Designing a Minibinder to a Novosphingopyxis Carboxyltransferase Domain-Containing Protein

The binder covers a loop-rich surface of its target, a carboxyltransferase domain-containing protein from Novosphingopyxis. Aromatic rings, prolines and glycines make up much of this surface, with charged side chains among them. The binder, 93 residues long, meets it mainly with beta strands and their connecting loops.

Target sequence: MSSFFTADDWVSAPMPDRSRRHAATEHLLRADDWEEVVPGLDSLSVRFDPERTDPATARALFSRQLDRSDARAAAAAREQVIAVCYDAQFAPDAGIVADRLGIPVDDLPFWHAAQAWTVDIIGFQPGFAYCRAEGDIPDIDRLSEPRQSVPAGSIGLLGGLCGLYPFEGPGGWPLIGRTPMALFDASRDQPALLSAGTSVRFEAIDRAQFDEMASR

Starting binder sequence: GVTIDVEVDGDTATVYIDVDDDSYVLVVKDINNELGQASASQVVRDSDNDIVLVHVLVFNNDDGTFTATVFLITKTDVERESVRFDDDGVIIP

Co-folded model of the target and the binder:
Amino acid sequence: MSSFFTADDWVSAPMPDRSRRHAATEHLLRADDWEEVVPGLDSLSVRFDPERTDPATARALFSRQLDRSDARAAAAAREQVIAVCYDAQFAPDAGIVADRLGIPVDDLPFWHAAQAWTVDIIGFQPGFAYCRAEGDIPDIDRLSEPRQSVPAGSIGLLGGLCGLYPFEGPGGWPLIGRTPMALFDASRDQPALLSAGTSVRFEAIDRAQFDEMASR
Amino acid sequence: GVTIDVEVDGDTATVYIDVDDDSYVLVVKDINNELGQASASQVVRDSDNDIVLVHVLVFNNDDGTFTATVFLITKTDVERESVRFDDDGVIIP
């Protein structure tokens, strides 16, 4: 276990892994035992109330909560199925992507769903997953003119990565499909649907299925 | 509402966020990366002692400008606001 540092009413741990740091931050906030939780560049720090606890007790609690977060991340490395509609309306860049991959555009949904995807990190928009395929994927270039508005649920491919947009917003990644699933929902116990380390399986759905799921 | 100001120093954008009686500062590094997107987040308690995830993303518009979007996420709500800025951090209407 990494060394812990205390100074005044803070406890800090080295945590250079961005994905671990992000997951641990969310875990600590939901535990609601700390006055502050602050992720740094290479560390994670919490502030305790010195009138309610002492540094040794705070450090022990922090250590246990970090261990719990690591255990949850390991358990969450289970498979998550993401329903994707690949209809042309949701996949404006399918042609460019399929051409770069050297496959017919009609094969793109099968190709995408057949890859073994793993969430590498969460970043950008809240709950935005950068997924990496197990095998080598040709570099797919960023759009020459980024879109001002990419719909929530859009699925993009860039530089060997697959990105999933939780919210509407600007985006420069070629789009190949859209999921009706809520990738982020603040009211859930786990707001982000995906976590670093999760195995992702994409399953194709048709437009009627998409519309039905989106209306729920 | 939400007021956003930005300072740019090379590849780093410092984003200043004012929400009613609360102020937040987030530092977004590597805003000129090849993915065209970068973010930073901080979790705090606001002046009402509620947990708020303050999440800032910076999107490269590839025209010499960027869009900063601030998300304020609570247990039940997501608020957001955006500003466009240039390489010097000057807000563009």

All structures and effects described here are computed, not measured. Each step changes the binder and is compared with the parent sequence, the best design up to that point.

1. Leu35His with Gln37Met has a marked consequence for predicted complex formation: a large loss. In the parent, loop residue Leu35 lies against target Leu158 and hydrogen-bonds through its backbone to Arg142. Gln37, in strand 4, rests on target Phe124 and Trp173 and hydrogen-bonds to Tyr130 and Trp173. The variant cannot be placed reliably. Histidine is more polar than leucine and methionine lacks glutamine's amide, so either could be responsible.

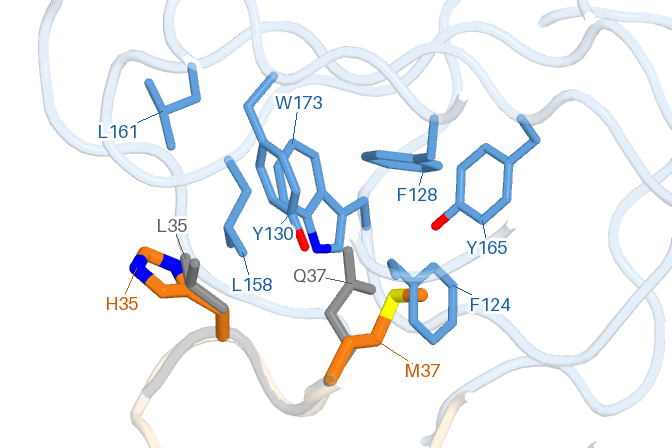
Leu35His and Gln37Met overlaid on the parent pose near target Phe124, Tyr130, Leu158 and Trp173, with old side chains gray, new ones orange and target residues blue. Each close-up shows one of several predicted models, with close polar atoms joined by dashes; some don't hold up in repeat predictions, and the text doesn't count them.

2. When Ile51Met and Phe59Asp are introduced into strand 5, predicted binding declines. Ile51 has no steady partner, but the Phe59 ring lies against target Phe124, Pro146 and the Pro170-Gly171-Gly172 loop. No dependable pose emerges. Placing a charge on this largely nonpolar patch is the likelier cause.

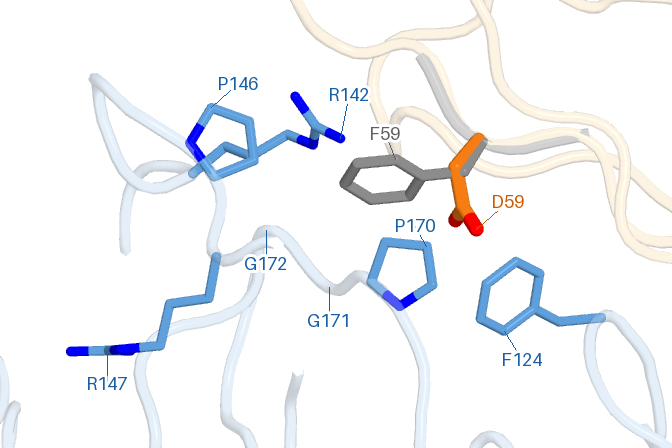
Phe59Asp overlaid on the parent pose beside target Phe124, Pro146 and Pro170.

3. Arg45Lys together with Phe59Asn greatly destabilizes the modelled complex. Arg45, in strand 4, makes no lasting contact, and the variant's position is again uncertain. Asparagine is neutral, which suggests that losing the broad ring at 59 matters even when no charge is added, although Lys45 may contribute.

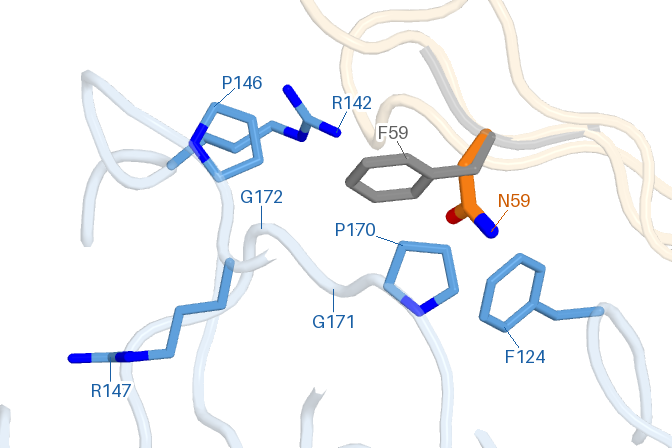
Phe59Asn overlaid on the parent pose beside target Phe124, Pro146 and Gly171.

4. For Asn61Leu with Val78Ile, the predicted consequence is a loss of binding. Loop residue Asn61 only grazes target Pro146 and Gln148, while Val78, in strand 7, sits against target Phe167. The old contacts do not explain why these modest changes leave no reliable pose.

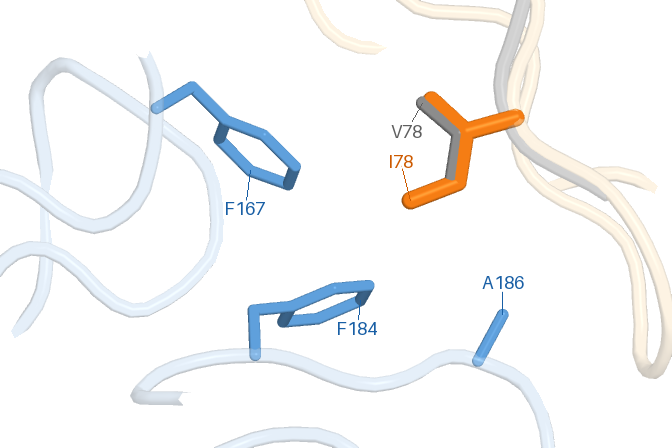
Val78Ile near target Phe167, Phe184 and Ala186.

5. With Asn61Lys and Lys75Gln in the parent sequence, predicted binding weakens. Both are peripheral loop positions, Lys75 merely brushing target Ala186 and Ser187. The variant has no well-defined placement, and the cause is unclear.

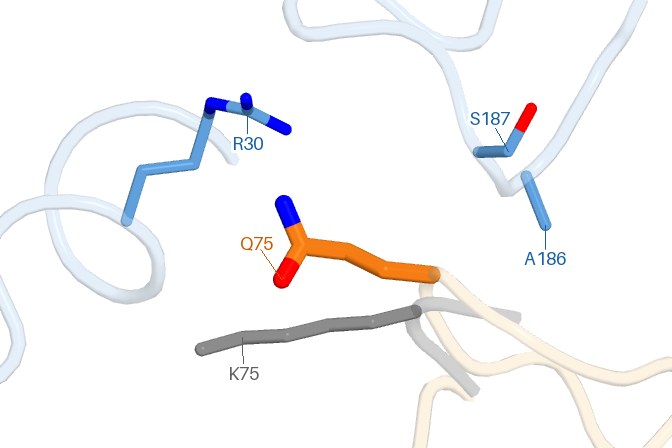
Lys75Gln overlaid on the parent pose near target Arg30, Ala186 and Ser187.

6. Asn60Asp combined with Asp62Asn stabilizes the predicted complex. Residue 60, in strand 5, keeps its backbone hydrogen bond to target Arg142. Loop residue 62 trades a salt bridge with Arg142 for a hydrogen bond to the target's Ser144 backbone, and stays against Pro146. Its new amide can donate a hydrogen bond, which a carboxylate cannot. Binder Leu35 also gains contact with Leu161 and a backbone bond to Trp173, while Val78 leaves Phe167. The credit belongs to the pair, and both changes enter the parent sequence.

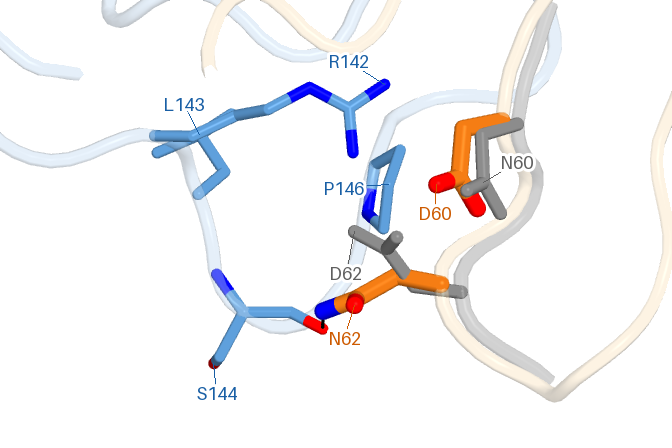
Asn60Asp and Asp62Asn beside target Arg142, Ser144 and Pro146.

7. Phe59Leu, on its own, brings a large loss in predicted complex formation. Leucine still touches target Pro146, Pro170 and Gly171, but no longer reaches Phe124, Arg142 or Gly172. Binder Leu35 loses its backbone bond to Arg142, and new contacts from Val78 to Phe167 and Arg80 to Glu168 do not compensate. A nonpolar side chain is apparently not enough: the site seems to need the breadth of a flat ring.

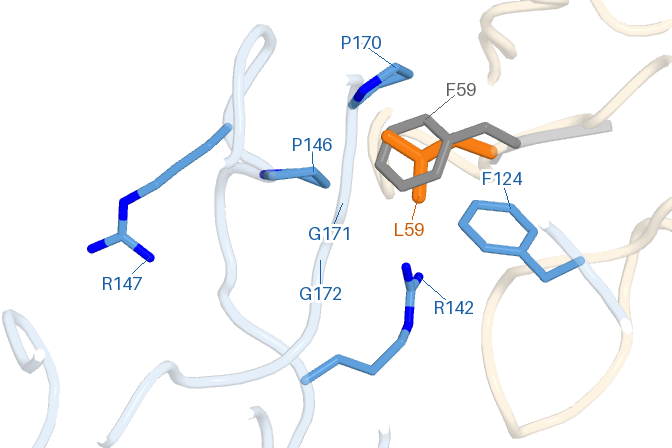
Phe59Leu among target Phe124, Arg142, Pro146 and Pro170.

8. When Ile51Lys is introduced, predicted binding improves. The isoleucine in strand 5 had no steady partner. Lysine, longer and positively charged, reaches target Asp32 to form a salt bridge and hydrogen-bonds to the backbone of Trp34. Binder Val78 also returns to Phe167. The new polar anchor plausibly explains the gain, and Lys51 is carried forward.

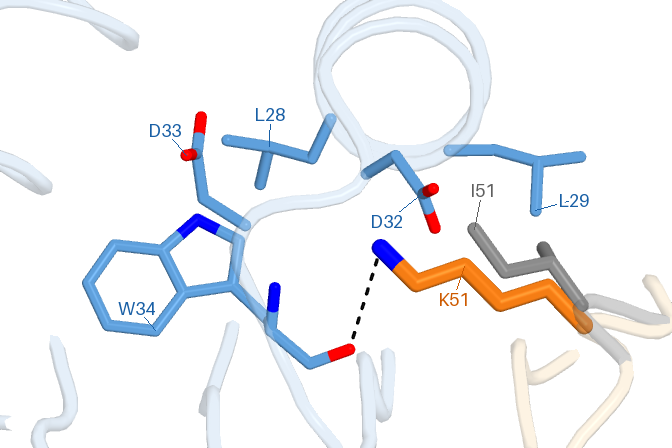
Ile51Lys near target Leu29, Asp32 and Trp34, with the earlier binder overlaid on the new pose.

9. Asn61Met destabilizes the modelled complex. Methionine skims target Pro146 and Gln148 just as asparagine does, so the contacts offer no explanation.

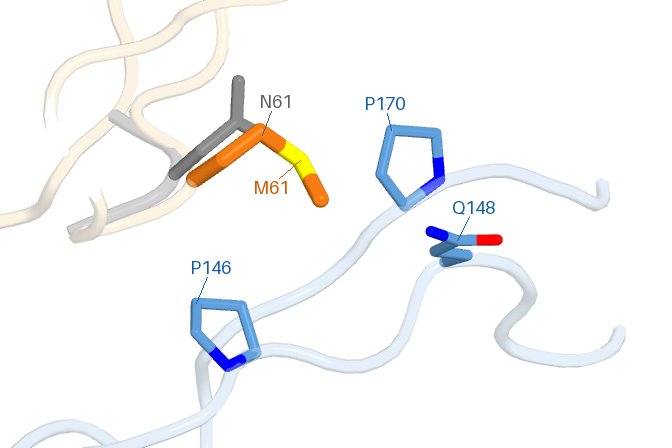
Asn61Met near target Pro146, Gln148 and Pro170.

10. The predicted consequence of Val43Leu with Asn61Met is a loss of binding. Val43, in strand 4, lightly touches target Leu29 and Glu36, whereas leucine finds no steady partner. Met61 remains peripheral, and binder Leu35 loses its backbone bond to Trp173. Since Met61 alone is unfavorable, Leu43 need not be the cause.

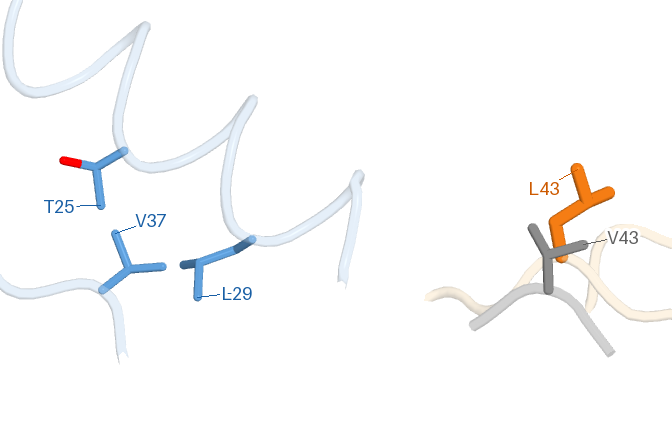
Val43Leu near target Thr25, Leu29 and Val37.

11. When Leu35Ile and Arg80His are introduced, predicted binding falls steeply. Ile35 keeps the backbone bond to target Arg142 but loses the one to Trp173, along with the packing on Leu158 and Leu161. Neighboring Gln37 also parts from Trp173. In strand 7, His80 loses arginine's hydrogen bond to the target's Glu168 backbone. Isoleucine branches closer to the backbone and histidine has a shorter reach, so both may fit poorly.

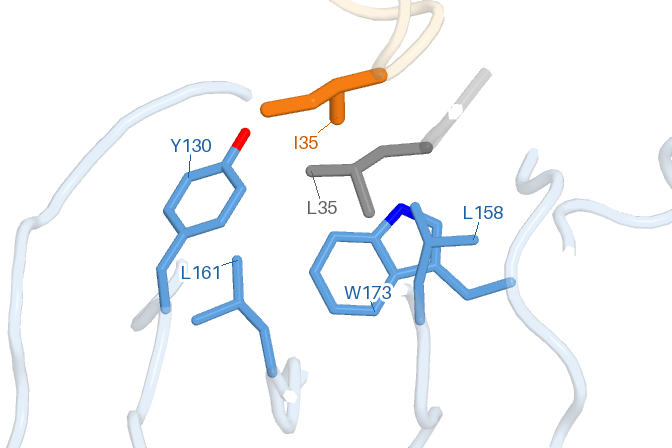
Leu35Ile beside target Tyr130, Leu158, Leu161 and Trp173.

12. His55Asp with Asp60Trp severely destabilizes the predicted complex. In the parent, His55 in strand 5 hydrogen-bonds to the backbone of target Phe124 and lies against Pro126, while Asp60 binds Arg142 through its backbone. The variant has no trustworthy pose. Aspartate lacks histidine's ring and hydrogen-bond donor, and tryptophan may crowd the arginine, but the effects cannot be separated.

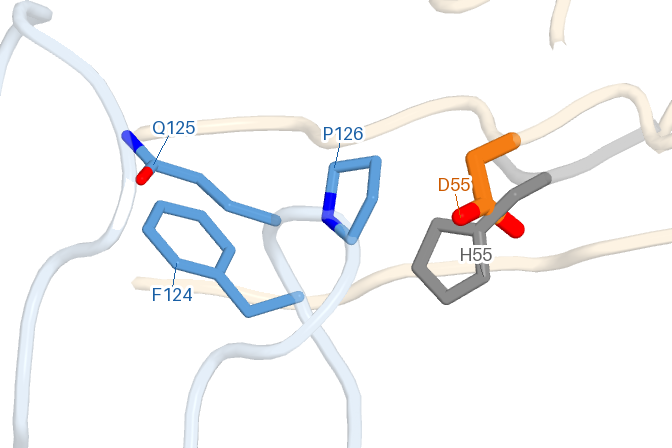
His55Asp beside target Phe124, Gln125 and Pro126.

13. For Val44Ala with Phe59Val, the computed consequence is a large loss of binding. Position 44, in strand 4, has no steady contact with either side chain. Val59 retains only target Phe124 and Pro170, and binder Leu35 and Gly36 lose their backbone bonds to Arg142. Asp60 gains a salt bridge to Arg142 and Thr67 reaches Gln148 and Pro170, without making up the deficit. As with Leu59, a smaller side chain seems to unsettle the loop beside Arg142.

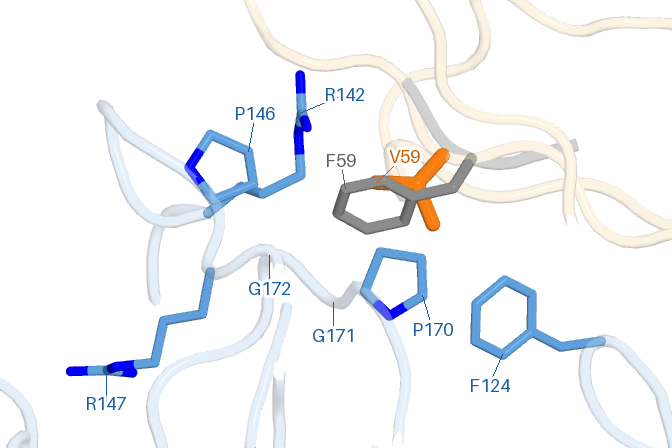
Phe59Val among target Phe124, Arg142, Pro146 and Pro170.

14. When Ala38Trp is introduced into strand 4, predicted binding declines sharply. Alanine just reaches target Phe124, and the much larger tryptophan only brushes Phe124 and Arg18. Meanwhile binder Leu35 loses its packing on Leu158 and its backbone bond to Trp173. The added bulk probably displaces the nearby loop while gaining little for itself.

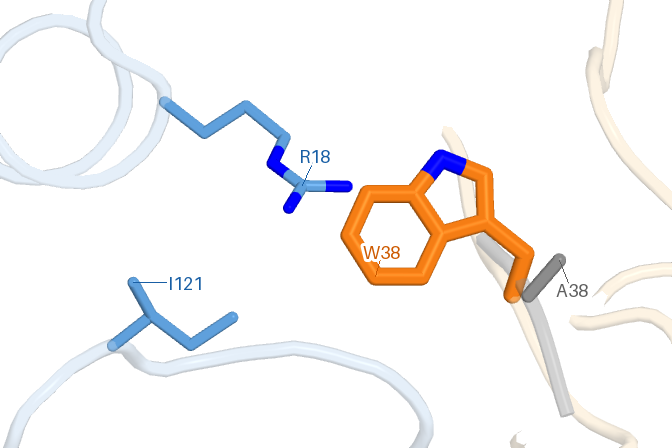
Ala38Trp near target Arg18 and Ile121.

15. Leu57Ala combined with Asn61Met greatly stabilizes the predicted complex. Leu57, in strand 5, touches target Phe124 and Gln125, whereas alanine touches only Phe124. Met61 still grazes Pro146 and Gln148. Because Asn61Met alone is unfavorable in this same parent (step 9), the gain points to Ala57. A methyl group may let the binder's sheet settle more comfortably around Phe124, although the contacts do not show this directly. Both changes enter the parent sequence.

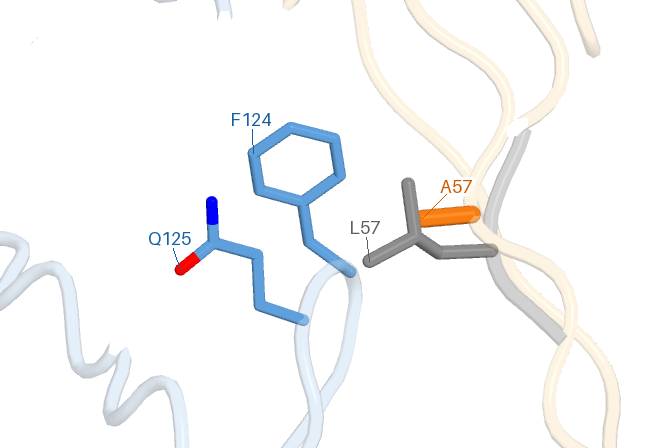
Leu57Ala beside target Phe124 and Gln125.

16. Lys51Ile with Asn62Gly makes essentially no difference to predicted complex formation. Ile51 gives up the salt bridge to target Asp32 and a contact with Leu29. Gly62 loses Ser144 and Pro146 and only skims Arg142. Binder Leu35 and Gly36 lose their backbone bonds to Arg142, and Leu35 its packing on Trp173, while Phe71 gains Gln125. The contacts do not explain this tolerance, but it suggests that Lys51 and Asn62 are not essential in this background. The parent sequence is retained.

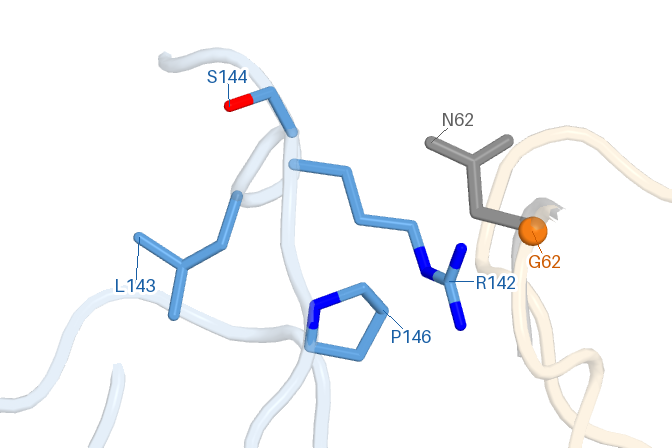
Asn62Gly near target Arg142, Ser144 and Pro146.

The best design is the product of step 15, carrying Ile51Lys, Leu57Ala, Asn60Asp, Asn61Met and Asp62Asn. It is predicted to bind far better than the starting design, and its interface is modelled with confidence.

Final binder sequence: GVTIDVEVDGDTATVYIDVDDDSYVLVVKDINNELGQASASQVVRDSDNDKVLVHVAVFDMNDGTFTATVFLITKTDVERESVRFDDDGVIIP

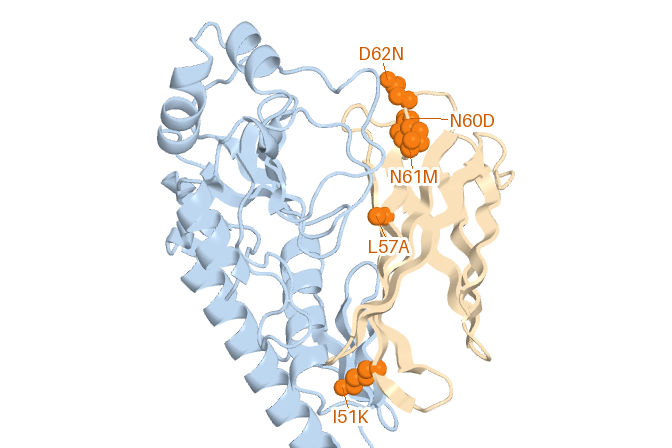
The whole final complex, with the target pale blue, the binder pale orange and side chains that differ from the start as orange spheres.

The predictions favor a binder built around target Phe124, with a broad aromatic ring at binder position 59 reaching across to Pro146 and the Pro170 loop, and a small side chain at 57. In the best design, binder Gln37 hydrogen-bonds to Tyr130 and Trp173, and Ser39 and His55 to the Phe124 backbone. Binder Leu35 lies against Tyr130, Leu158, Leu161 and Trp173, while the backbones of residues 35, 36 and 60 engage Arg142. On the other flank, binder Phe71, Ile73 and Val78 cover target Pro126, Phe167 and Phe184, and Arg80 reaches the Glu168 backbone. None of these supporting residues is tested alone.

At the edges, the predictions favor lysine at 51, facing target Asp32, and the pairing of Asp60 with Asn62, though Lys51 and Asn62 can be replaced together at little predicted cost once Ala57 is present. Met61 has no demonstrated benefit. The predictions argue against smaller or polar residues at 59, bulk at 38, and changes that pull Leu35 away from its hydrophobic patch.